The target was the first beta-propeller domain of an echinoderm microtubule-associated protein-like protein from a bony fish, a member of a family known for associating with microtubules. The chain may be one domain of a longer protein.

Target sequence: MVSPFSHFQRLASVGLDAKNTVSVWDWKKGKVLATATGHSDRIFDISWDPFQQNRLVSCGVKHIKFWALCGNALTPKRGIFGKTGDLQTILCVASAKDDVTYSGALNGDIYVWKGLNLLRTVQAAHGAGIFSMYACEEGFATGGRDGCVRLWDLDFKPITKIDLREAEQGYKGRPQEPGLTTSSW

The binder was a minibinder, a small helical protein of 92 residues.

Starting binder: SRRRRREAMIFKVIAKTYIIQKLAKGDEKAKKEAEKFRKGLIEIARKLGFDAEKASASELLNFLVENVEKLSDRDFKKLGKITFETALRVLS

Folding the sequences together gives this model.
């Protein structure tokens, strides 16, 4: 059995250099397959899109970029916030089907993309910056600087909230139960 | 099971959001707690035959989440316990 990502055996990295160099590696051969300049655009996250072959998504200070790897060429296209979307620092990303991308912003909003275009926002998804986001079979999970973990369905509709500070109080005054959110998922 | 995979994703989000960053950017207490967490991940991962000697906390966590169905019930509960307890200690 071979997983899609272990089968590809490719890593994407962002350099600490002034040009924020994006590189794709063949980790077995220790070879760089492609590089591209990130210019002066600070990058906070980069990941493979599991729904589109040879595609990466990166994000950073007031940008999100969609990369295509064609042969040895790695080409970015910048997401378009449009007139109605505030430019915002994007901290994390998760890919979805149908060329949709979800992204967590420093202001606590989720920005939703269709291709390069900002499709909509989920305002105040967290009370502070959204530092992590992960997809699973049934939806998404986000972690925020507000001390909360939130669970969402596949359409990014809210399912539940786990406030770790409230869990601490419950932990001290109630019998310990694994999976504090098991009744919610 | 589906429930176990769902809970593992919750553990992953908690660890990535609150614990792993403290290995580099935490105060002394937070770094100590995060390193204890990493050692706990190593103990669990070794039971599945993972070569954990030099793996980062992120690599260990990713491995355990991808292979969560292979964990005994005891080890799965341990994974959840150390994740929640460490996060609570770091936040307090």
């Amino acid at each position: 059995m071979v997983s899609p990502f272990s089968h590809f055996q490719r890593l994407a990295s962002v350099g600490l250099d002034a040009k924020n160099t994006v590189s794709v590696w063949d980790w077995k051969k220790g070879k760089v397959l492609a590089t591209a300049t990130g210019h002066s655009d600070r990058i906070f996250d980069i990941s493979w899109d599991p729904f589109q072959q040879n595609r990466l998504v990166s994000c950073g200070v007031k940008h999100i970029k969609f990369w295509a790897l064609c042969g040895n060429a790695l080409t970015p296209k910048r997401g378009i916030f449009g007139k109605t979307g505030d430019l915002q620092t994007i901290l994390c990303v998760a890919s979805a089907k149908d060329d949709v991308t979800y992204s967590g912003a420093l202001n606590g909003d989720i920005y939703v993309w269709k291709g390069l275009n900002l499709l909509r926002t989920v305002q105040a998804a967290h009370g502070a910056g959204i530092f992590s986001m992960y997809a699973c079979e049934e939806g998404f999970a986000t972690g925020g600087r507000d001390g909360c973990v939130r669970l969402w369905d596949l359409d990014f509709k809210p399912i539940t909230k786990i406030d770790l500070r409230e869990a601490e109080q419950g932990y001290k005054g109630r019998p310990q139960e694994p999976g504090l959110t098991t009744s919610s998922w | 099971s589906r429930r176990r995979r769902r809970e593992a994703m919750i553990f992953k989000v908690i660890a990535k959001t609150y614990i792993i960053q403290k290995l580099a950017k935490g105060d002394e207490k937070a770094k100590k707690e995060a390193e204890k967490f990493r050692k706990g991940l190593i103990e669990i991962a070794r039971k599945l035959g993972f070569d954990a000697e030099k793996a980062s906390a992120s690599e260990l966590l990713n491995f355990l989440v991808e292979n969560v169905e292979k964990l005994s019930d005891r080890d799965f509960k341990k994974l959840g316990k150390i994740t929640f307890e460490t996060a609570l200690r770091v936040l307090s």

Both the structures and the outcomes described here are computer predictions, inferred from how a model judged each interface; nothing was measured.

The site lay mostly on neighboring strands of the propeller and the loops beside them. Its middle was largely apolar, with the target's Tyr134, Ala141, Val149, Leu151, Ile162 and Leu164 offering carbon-rich surface. Gly143, Gly144 and Gly147 left part of it open, with little side chain in the way. Acidic residues, Glu138 and Glu168, stood toward the edges.

The binder met this surface mainly with helix 1. Its Met9, Ile10, Val13 and Ile14 lay against the apolar middle, and its Tyr18 reached the glycine-rich stretch, where it hydrogen-bonded to the target's backbone at Gly144 and Cys148. At the start of the helix, Arg2 and Arg6 formed salt bridges with Glu138. Helix 4 added a second, smaller contact, through Phe84, Leu88 and Leu91.

Each mutant below was built on the best design so far, called the template.

## E85R + S92T

These edits fell in helix 4 and at the binder's C-terminal end. Together they were predicted to be neutral, and the template stayed as it was. Glu85 had only grazed the target's Tyr171, and Ser92 had only grazed Glu168. Neither Arg85 nor Thr92 held a lasting contact with the target. Even a reversal of charge at position 85 probably mattered little because there was so little interaction to lose.

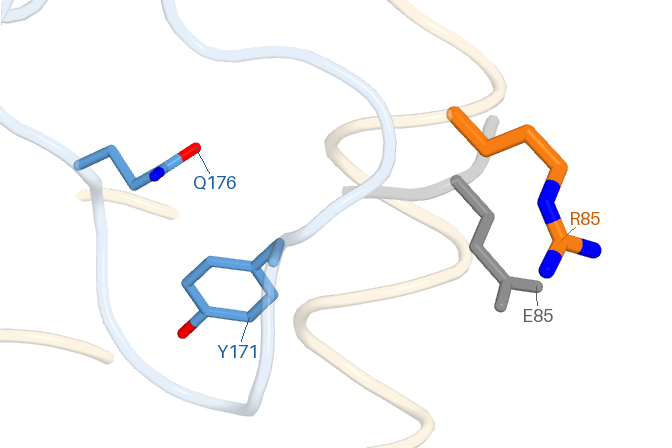
E85R in helix 4, shown with the target's Tyr171 and Gln176; the old side chain is gray, the new one orange and the target blue. Each close-up shows one of several predicted models, with close polar atoms joined by dashes; the text goes by what most predictions agree on, which may be fewer bonds.

## R6L

This edit replaced a charged residue near the start of helix 1 with an apolar one. It was expected to enhance affinity, and the mutant became the new template. Arg6 had formed a salt bridge with the target's Glu138. Leu6 gave that up and lay against Leu151 and Trp185 instead. The binder also shifted in its pose: Thr17 gained contact with Gly144, while Met9 lost Cys136. A likely reason for the gain is that an apolar side chain suits the apolar surfaces of Leu151 and Trp185.

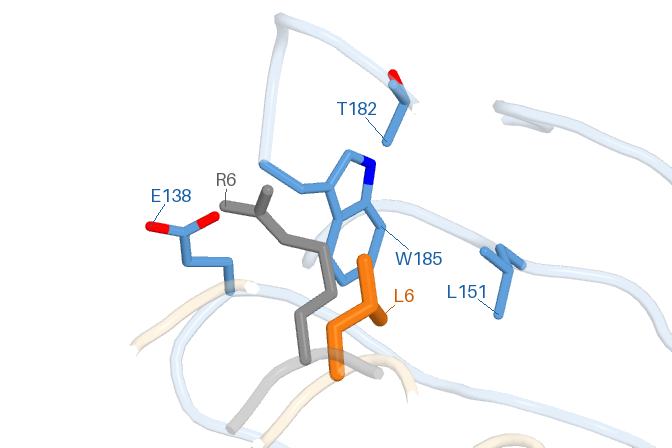
R6L in helix 1, with the target's Glu138, Leu151, Thr182 and Trp185.

## Y18I

Here the aromatic residue facing the glycine-rich stretch became a branched aliphatic one. The calculation strongly disfavored the edit, and the template was kept. Tyr18 had packed against the target's Gly147 and Leu164 and hydrogen-bonded to the backbone of Gly144, Gly147 and Cys148. With Ile18, the model no longer placed the binder with confidence. Isoleucine has neither the ring nor the hydroxyl group, so this mutant alone could not show which of the two was missed.

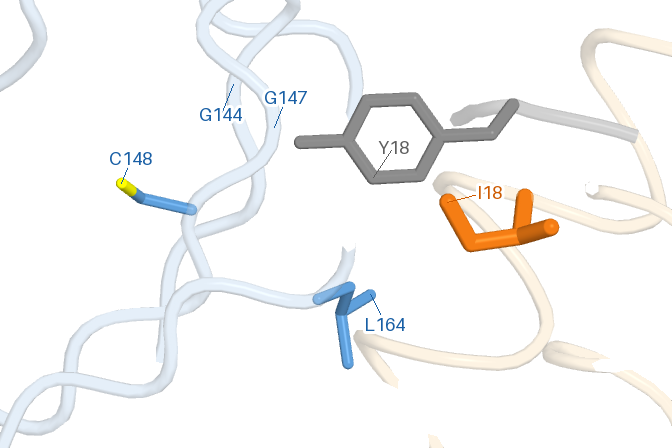
Y18I in helix 1, with the target's Gly144, Gly147, Cys148 and Leu164.

## Y18H + L88I

One edit returned to position 18, and the other changed a helix 4 residue that touched the target's Leu164 and Glu168. The pair was predicted to bind far more weakly, so the template did not change. No reliable placement emerged for either new side chain. Histidine keeps an aromatic ring, but a smaller and more polar one than tyrosine's, which may have suited the site less well. The share owed to L88I, a change between two aliphatic residues of similar size, could not be separated.

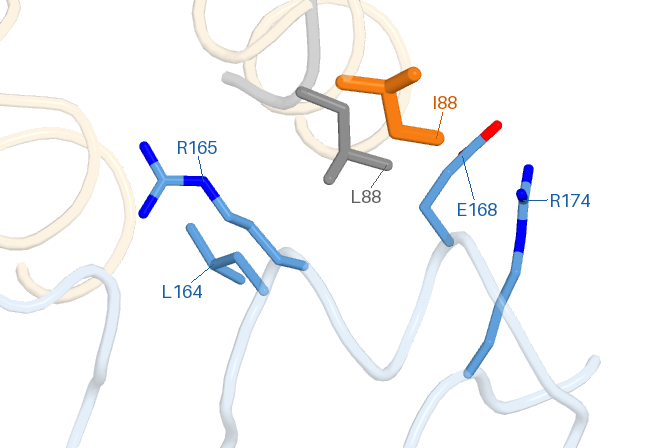
L88I in helix 4, superposed on the template's pose, with the target's Leu164, Arg165, Glu168 and Arg174.

## L6N

This edit put a polar residue where the template had Leu6. It was expected to reduce affinity, and the template was retained. Asn6 hydrogen-bonded to the target's Glu138 and still touched Trp185, but contact with Leu151 was gone. The pose moved, and the binder's Glu85 gained a hydrogen bond to Tyr171. These new polar contacts evidently did not make up for the loss, perhaps because a polar side chain is a poor partner for Leu151.

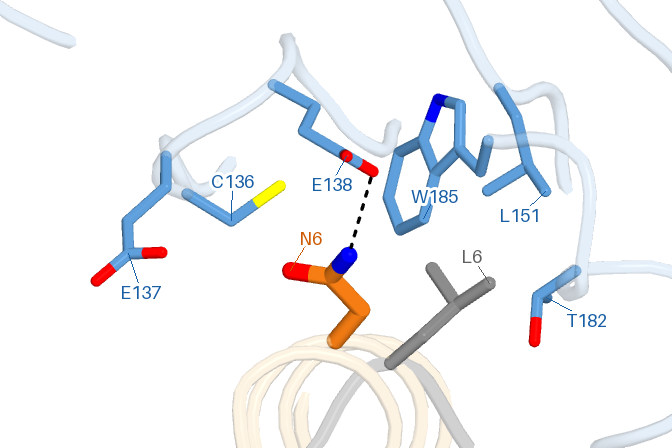
L6N in helix 1, with the target's Cys136, Glu137, Glu138, Leu151, Thr182 and Trp185.

## V13L + I14T

Both edits struck the middle of helix 1. The double mutant was computed to be highly unfavorable, and it was not carried forward. Val13 had rested against the target's Tyr134, Ala141, Thr142 and Val149, while Ile14 had rested against Leu164. The model gave no dependable arrangement for their replacements. Leucine is larger than valine, and threonine is more polar than isoleucine; either change could have upset the fit, and the pair does not say which did.

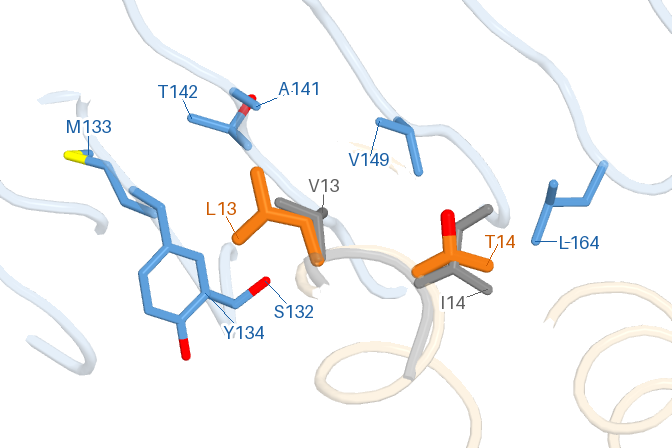
V13L and I14T in helix 1, superposed on the template's pose, with the target's Ser132, Met133, Tyr134, Ala141, Thr142, Val149 and Leu164.

## I14P + Q21V

This mutant combined a proline in the middle of helix 1 with the loss of a polar residue further along it. It was predicted to be severely deleterious, and the template stood. Ile14 had packed against the target's Leu164, and Gln21 had hydrogen-bonded to Arg145. Neither contact could be traced with confidence afterward. Proline is a well-known disruptor of helices, which makes it the likelier cause, though Q21V was never tried alone.

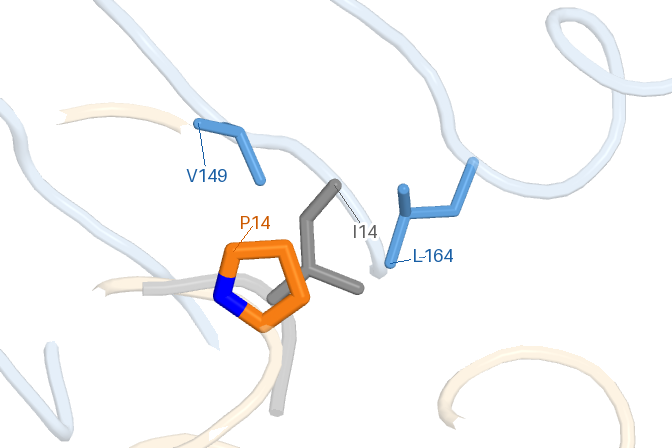
I14P in helix 1, with the target's Val149 and Leu164.

## V13H

Position 13 was now edited by itself. Histidine there was expected to reduce affinity greatly, and the template remained in place. The valine's contacts with the target's Tyr134, Ala141, Thr142 and Val149 gave way to a prediction with no trustworthy pose. Histidine is both bulkier and more polar than valine, and either property could count against it on this mostly apolar patch.

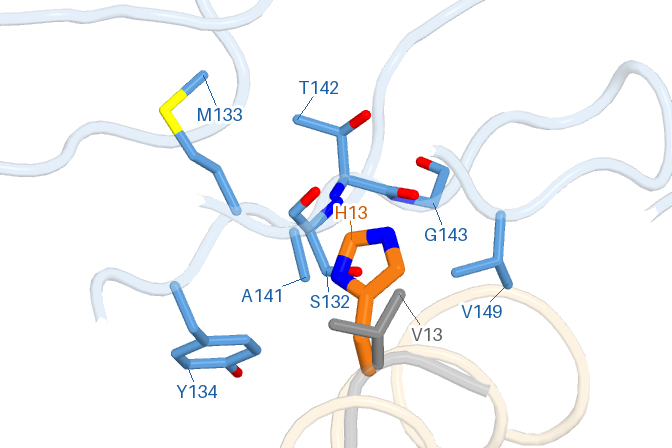
V13H in helix 1, superposed on the template's pose, with the target's Ser132, Met133, Tyr134, Ala141, Thr142, Gly143 and Val149.

## R3L + E7Q

Two charged residues near the start of helix 1 lost their charge. The mutant was predicted to bind more weakly, and its edits were dropped. Arg3 had only skimmed the target's Leu180, Thr181 and Thr182, and Leu3 settled on nothing. Glu7 had been close to Leu180, whereas Gln7 packed against Trp185. Tyr18 also gained contact with Gly144. On contacts alone the mutant looked no poorer, so they do not explain the decline.

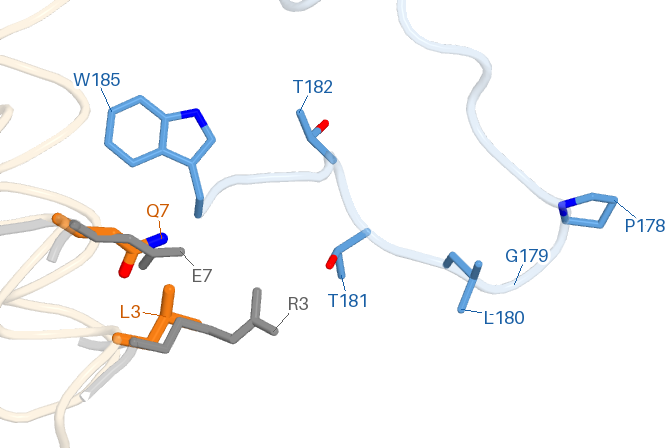
R3L and E7Q in helix 1, with the target's Pro178, Gly179, Leu180, Thr181, Thr182 and Trp185.

## G80V

This edit added a branched side chain to helix 4 at a position with no lasting contact with the target. Even so, it was strongly disfavored by the calculation, and the template was kept. Val80 made no steady contact either. The one recorded loss was at a distance, where the binder's Leu6 came away from the target's Leu151. Valine is much bulkier than glycine and may have disturbed the binder itself, but the contacts cannot confirm that.

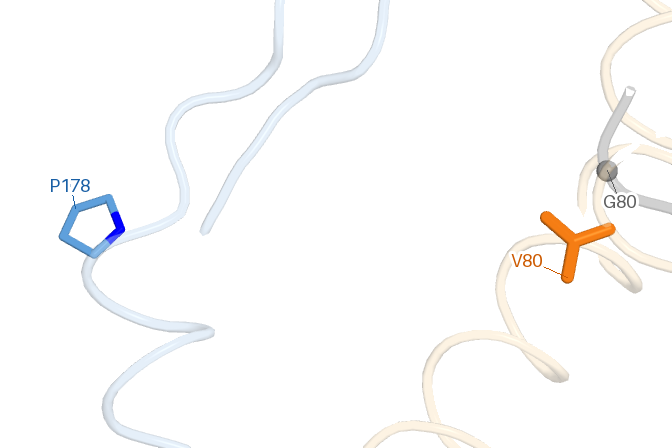
G80V in helix 4, with the target's Pro178.

## L6F

A larger apolar residue took the place of Leu6. The edit was computed to be unfavorable, and Leu6 was retained. Phe6 still packed against the target's Leu151 but lost Trp185. As the pose shifted, Met9 picked up Cys136 and Ala141, and Lys16 picked up Ser132, while Tyr18 lost its hydrogen bond to the backbone of Gly147. Phenylalanine is apolar too, so its greater size is the more likely problem.

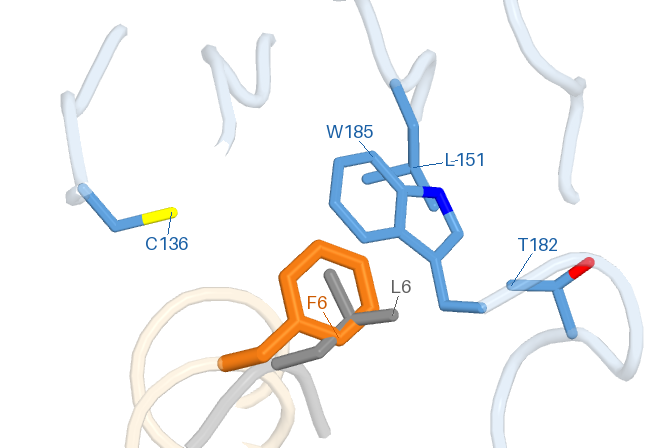
L6F in helix 1, with the target's Cys136, Leu151, Thr182 and Trp185.

## V13D + E85M

An acidic residue replaced Val13, and an apolar one replaced Glu85 in helix 4. Predicted affinity fell sharply, and neither edit was carried forward. The valine's packing against the target's Tyr134, Ala141, Thr142 and Val149 was replaced by an uncertain pose. Glu85 had held no steady contact in the template. A negative charge set against a mostly apolar patch is a plausible cause, although E85M was not tested separately.

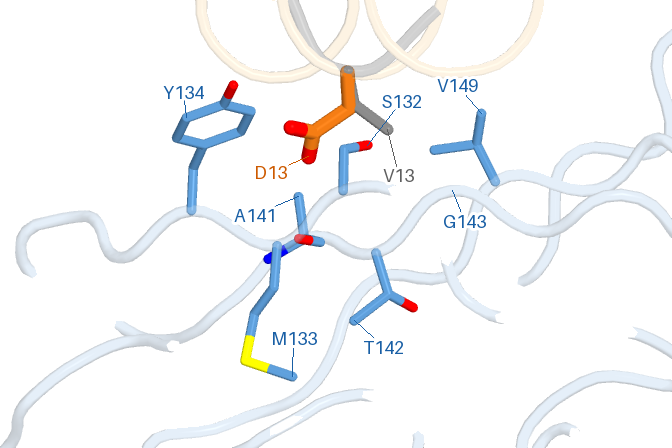
V13D in helix 1, superposed on the template's pose, with the target's Ser132, Met133, Tyr134, Ala141, Thr142, Gly143 and Val149.

## F76Y

This edit added a single hydroxyl group to a helix 4 residue that did not touch the target. It was predicted to be strongly deleterious, and the template stayed. Tyr76 made no steady contact with the target either. Elsewhere, Leu6 lost Leu151, and Tyr18 lost its hydrogen bond to the backbone of Gly147. Those losses accompanied the drop, but nothing at position 76 itself explains it.

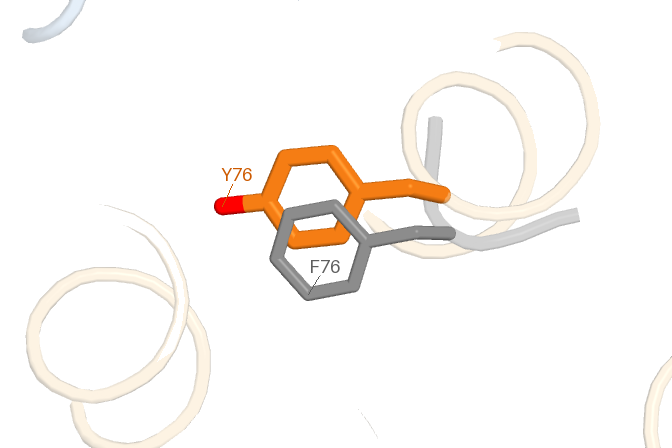
F76Y in helix 4, where no target residue lies close enough to be drawn.

## R3E + Y18F

One edit reversed a charge near the start of helix 1, and the other removed the hydroxyl group from Tyr18. The mutant was predicted to bind more tightly and became the new template. Phe18 gave up the hydrogen bonds to the target's backbone but packed against Gly144, Arg145, Gly147 and Leu164. Glu3, like Arg3 before it, made only glancing contact, now with Thr182.

Other contacts changed as well. The binder's Lys22 gained hydrogen bonds to the backbone of the target's Leu91 and Phe131, and its Leu23 reached the target's Phe44, while Leu6 lost Leu151. Since isoleucine had failed at position 18 in the predictions, the aromatic ring seems to matter more there than the hydroxyl. How much R3E contributed is unknown.

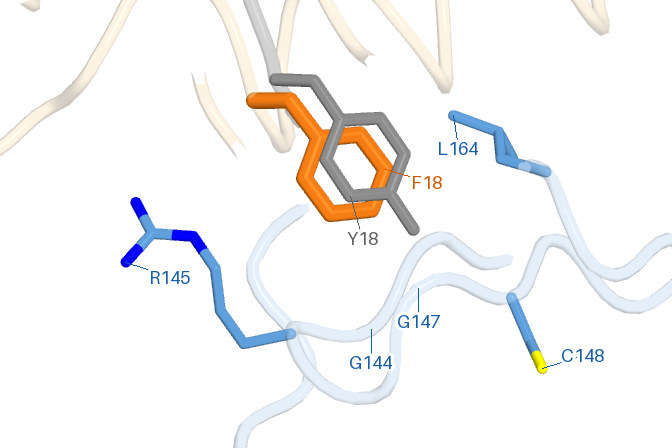
Y18F in helix 1, with the target's Gly144, Arg145, Gly147, Cys148 and Leu164.

## K16S + L88F

A long, charged side chain in helix 1 was shortened, and an aromatic ring entered helix 4. The pair was expected to reduce affinity greatly, and the template did not change. Lys16 had packed against the target's Tyr134, and Leu88 against Leu164 and Glu168. No confident placement was found for Ser16 or Phe88. Serine is too short to replace much of lysine's contact, and phenylalanine is bulkier than leucine, but the two effects were not separated.

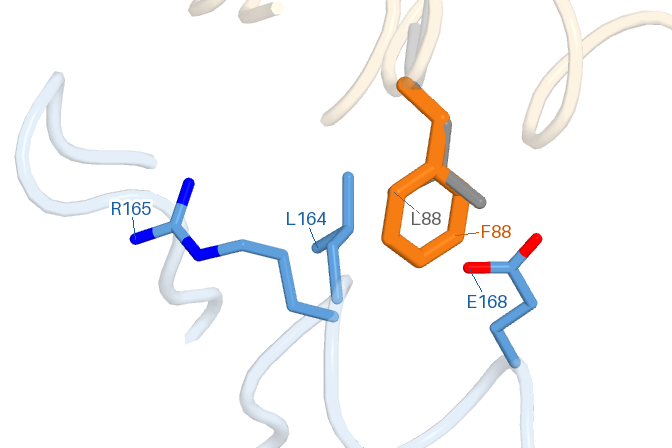
L88F in helix 4, superposed on the template's pose, with the target's Leu164, Arg165 and Glu168.

## M9I + L88Q

This mutant paired an apolar exchange in helix 1 with a polar residue at position 88. It was favored by the calculation, and both edits entered the template. Ile9 kept the target's Cys136 but lost Tyr134. Gln88 exchanged leucine's packing for hydrogen bonds to the backbone of Leu164, Glu168 and Gly170.

The pose shifted, and Arg2 gained a salt bridge with Glu137. In return, Phe18 lost Arg145, and Lys22 lost its hydrogen bonds to Leu91 and Phe131. Glutamine's ability to hydrogen-bond with exposed backbone is a reasonable explanation for the gain, though M9I may have shared in it.

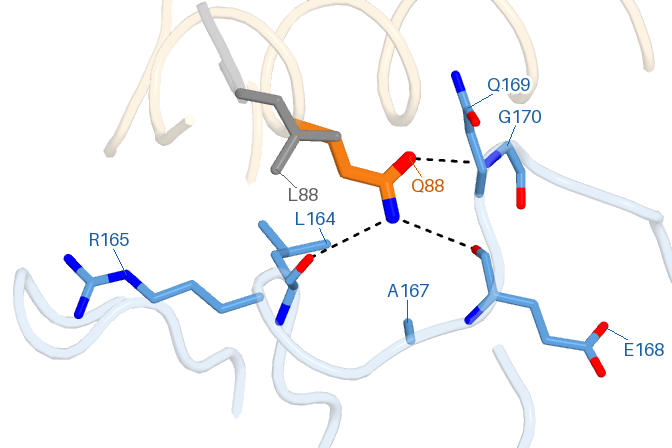
L88Q in helix 4, with the target's Leu164, Arg165, Ala167, Glu168, Gln169 and Gly170.

## K77R

This edit exchanged one positively charged residue of helix 4 for another. It was predicted to be neutral, so the template was left unchanged. Lys77 had only brushed the target's Tyr171, and Arg77 did the same. With the charge preserved and so little contact involved, a negligible effect is unsurprising.

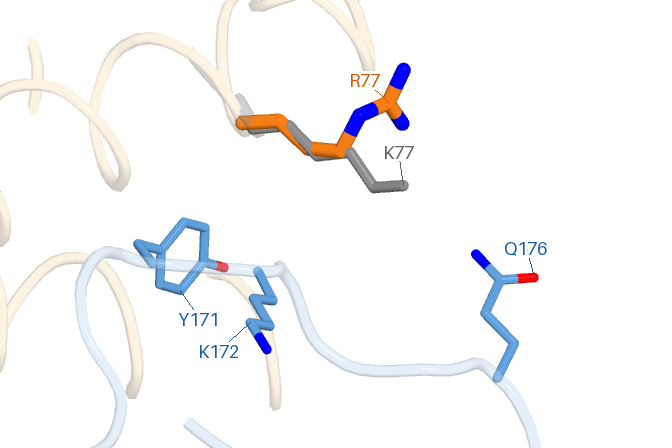
K77R in helix 4, with the target's Tyr171, Lys172 and Gln176.

## The final design

The best design was the template that emerged from M9I + L88Q. It carried R3E, R6L, M9I, Y18F and L88Q, and was predicted to bind far more tightly than the starting binder.

Final binder: SRERRLEAIIFKVIAKTFIIQKLAKGDEKAKKEAEKFRKGLIEIARKLGFDAEKASASELLNFLVENVEKLSDRDFKKLGKITFETAQRVLS

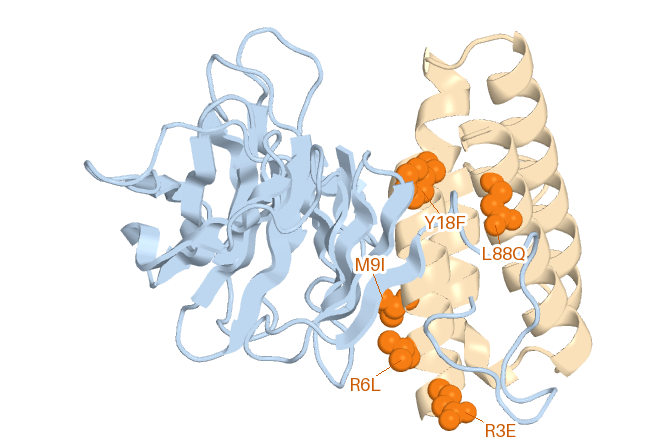
The whole final complex, with the target in pale blue, the binder in pale orange and the side chains that differ from the start as orange spheres.

## What this target wants from a binder

The predictions favored an apolar face on helix 1, set against the target's strands. Val13 was its most sensitive point: histidine alone, and leucine or aspartate in pairs, all fared far worse. A compact, apolar side chain is the safest choice there. Ile14, against Val149 and Leu164, also looked worth keeping, though threonine and proline were tried only in company. Position 6 favored leucine over arginine, asparagine and phenylalanine, which points to an apolar residue of moderate size.

Position 18 called for a large aromatic residue beside Gly144, Gly147 and Leu164. Tyrosine served, and phenylalanine was part of an improved pair. Isoleucine was strongly disfavored, as was histidine in its pair.

Polar groups helped where they had partners. In the final model, Arg2 and Arg5 formed salt bridges with the acidic Glu137 and Glu138, Thr17 hydrogen-bonded to Ser132, and Gln21 to Arg145. On helix 4, Gln88 reached the target's backbone and belonged to an improved pair, whereas isoleucine and phenylalanine at that position appeared only in failing ones. One blemish remained: Lys25 sat near the target's Arg42, a meeting of like charges.

The predictions also warned against bulk at Gly80 and a hydroxyl at Phe76, although neither residue touched the target. Edits at the fringe, such as K77R, changed little. What the calculations favor, then, is a well-fitted apolar helix, an aromatic residue over the glycines, and polar side chains kept for the acidic edge and the exposed backbone.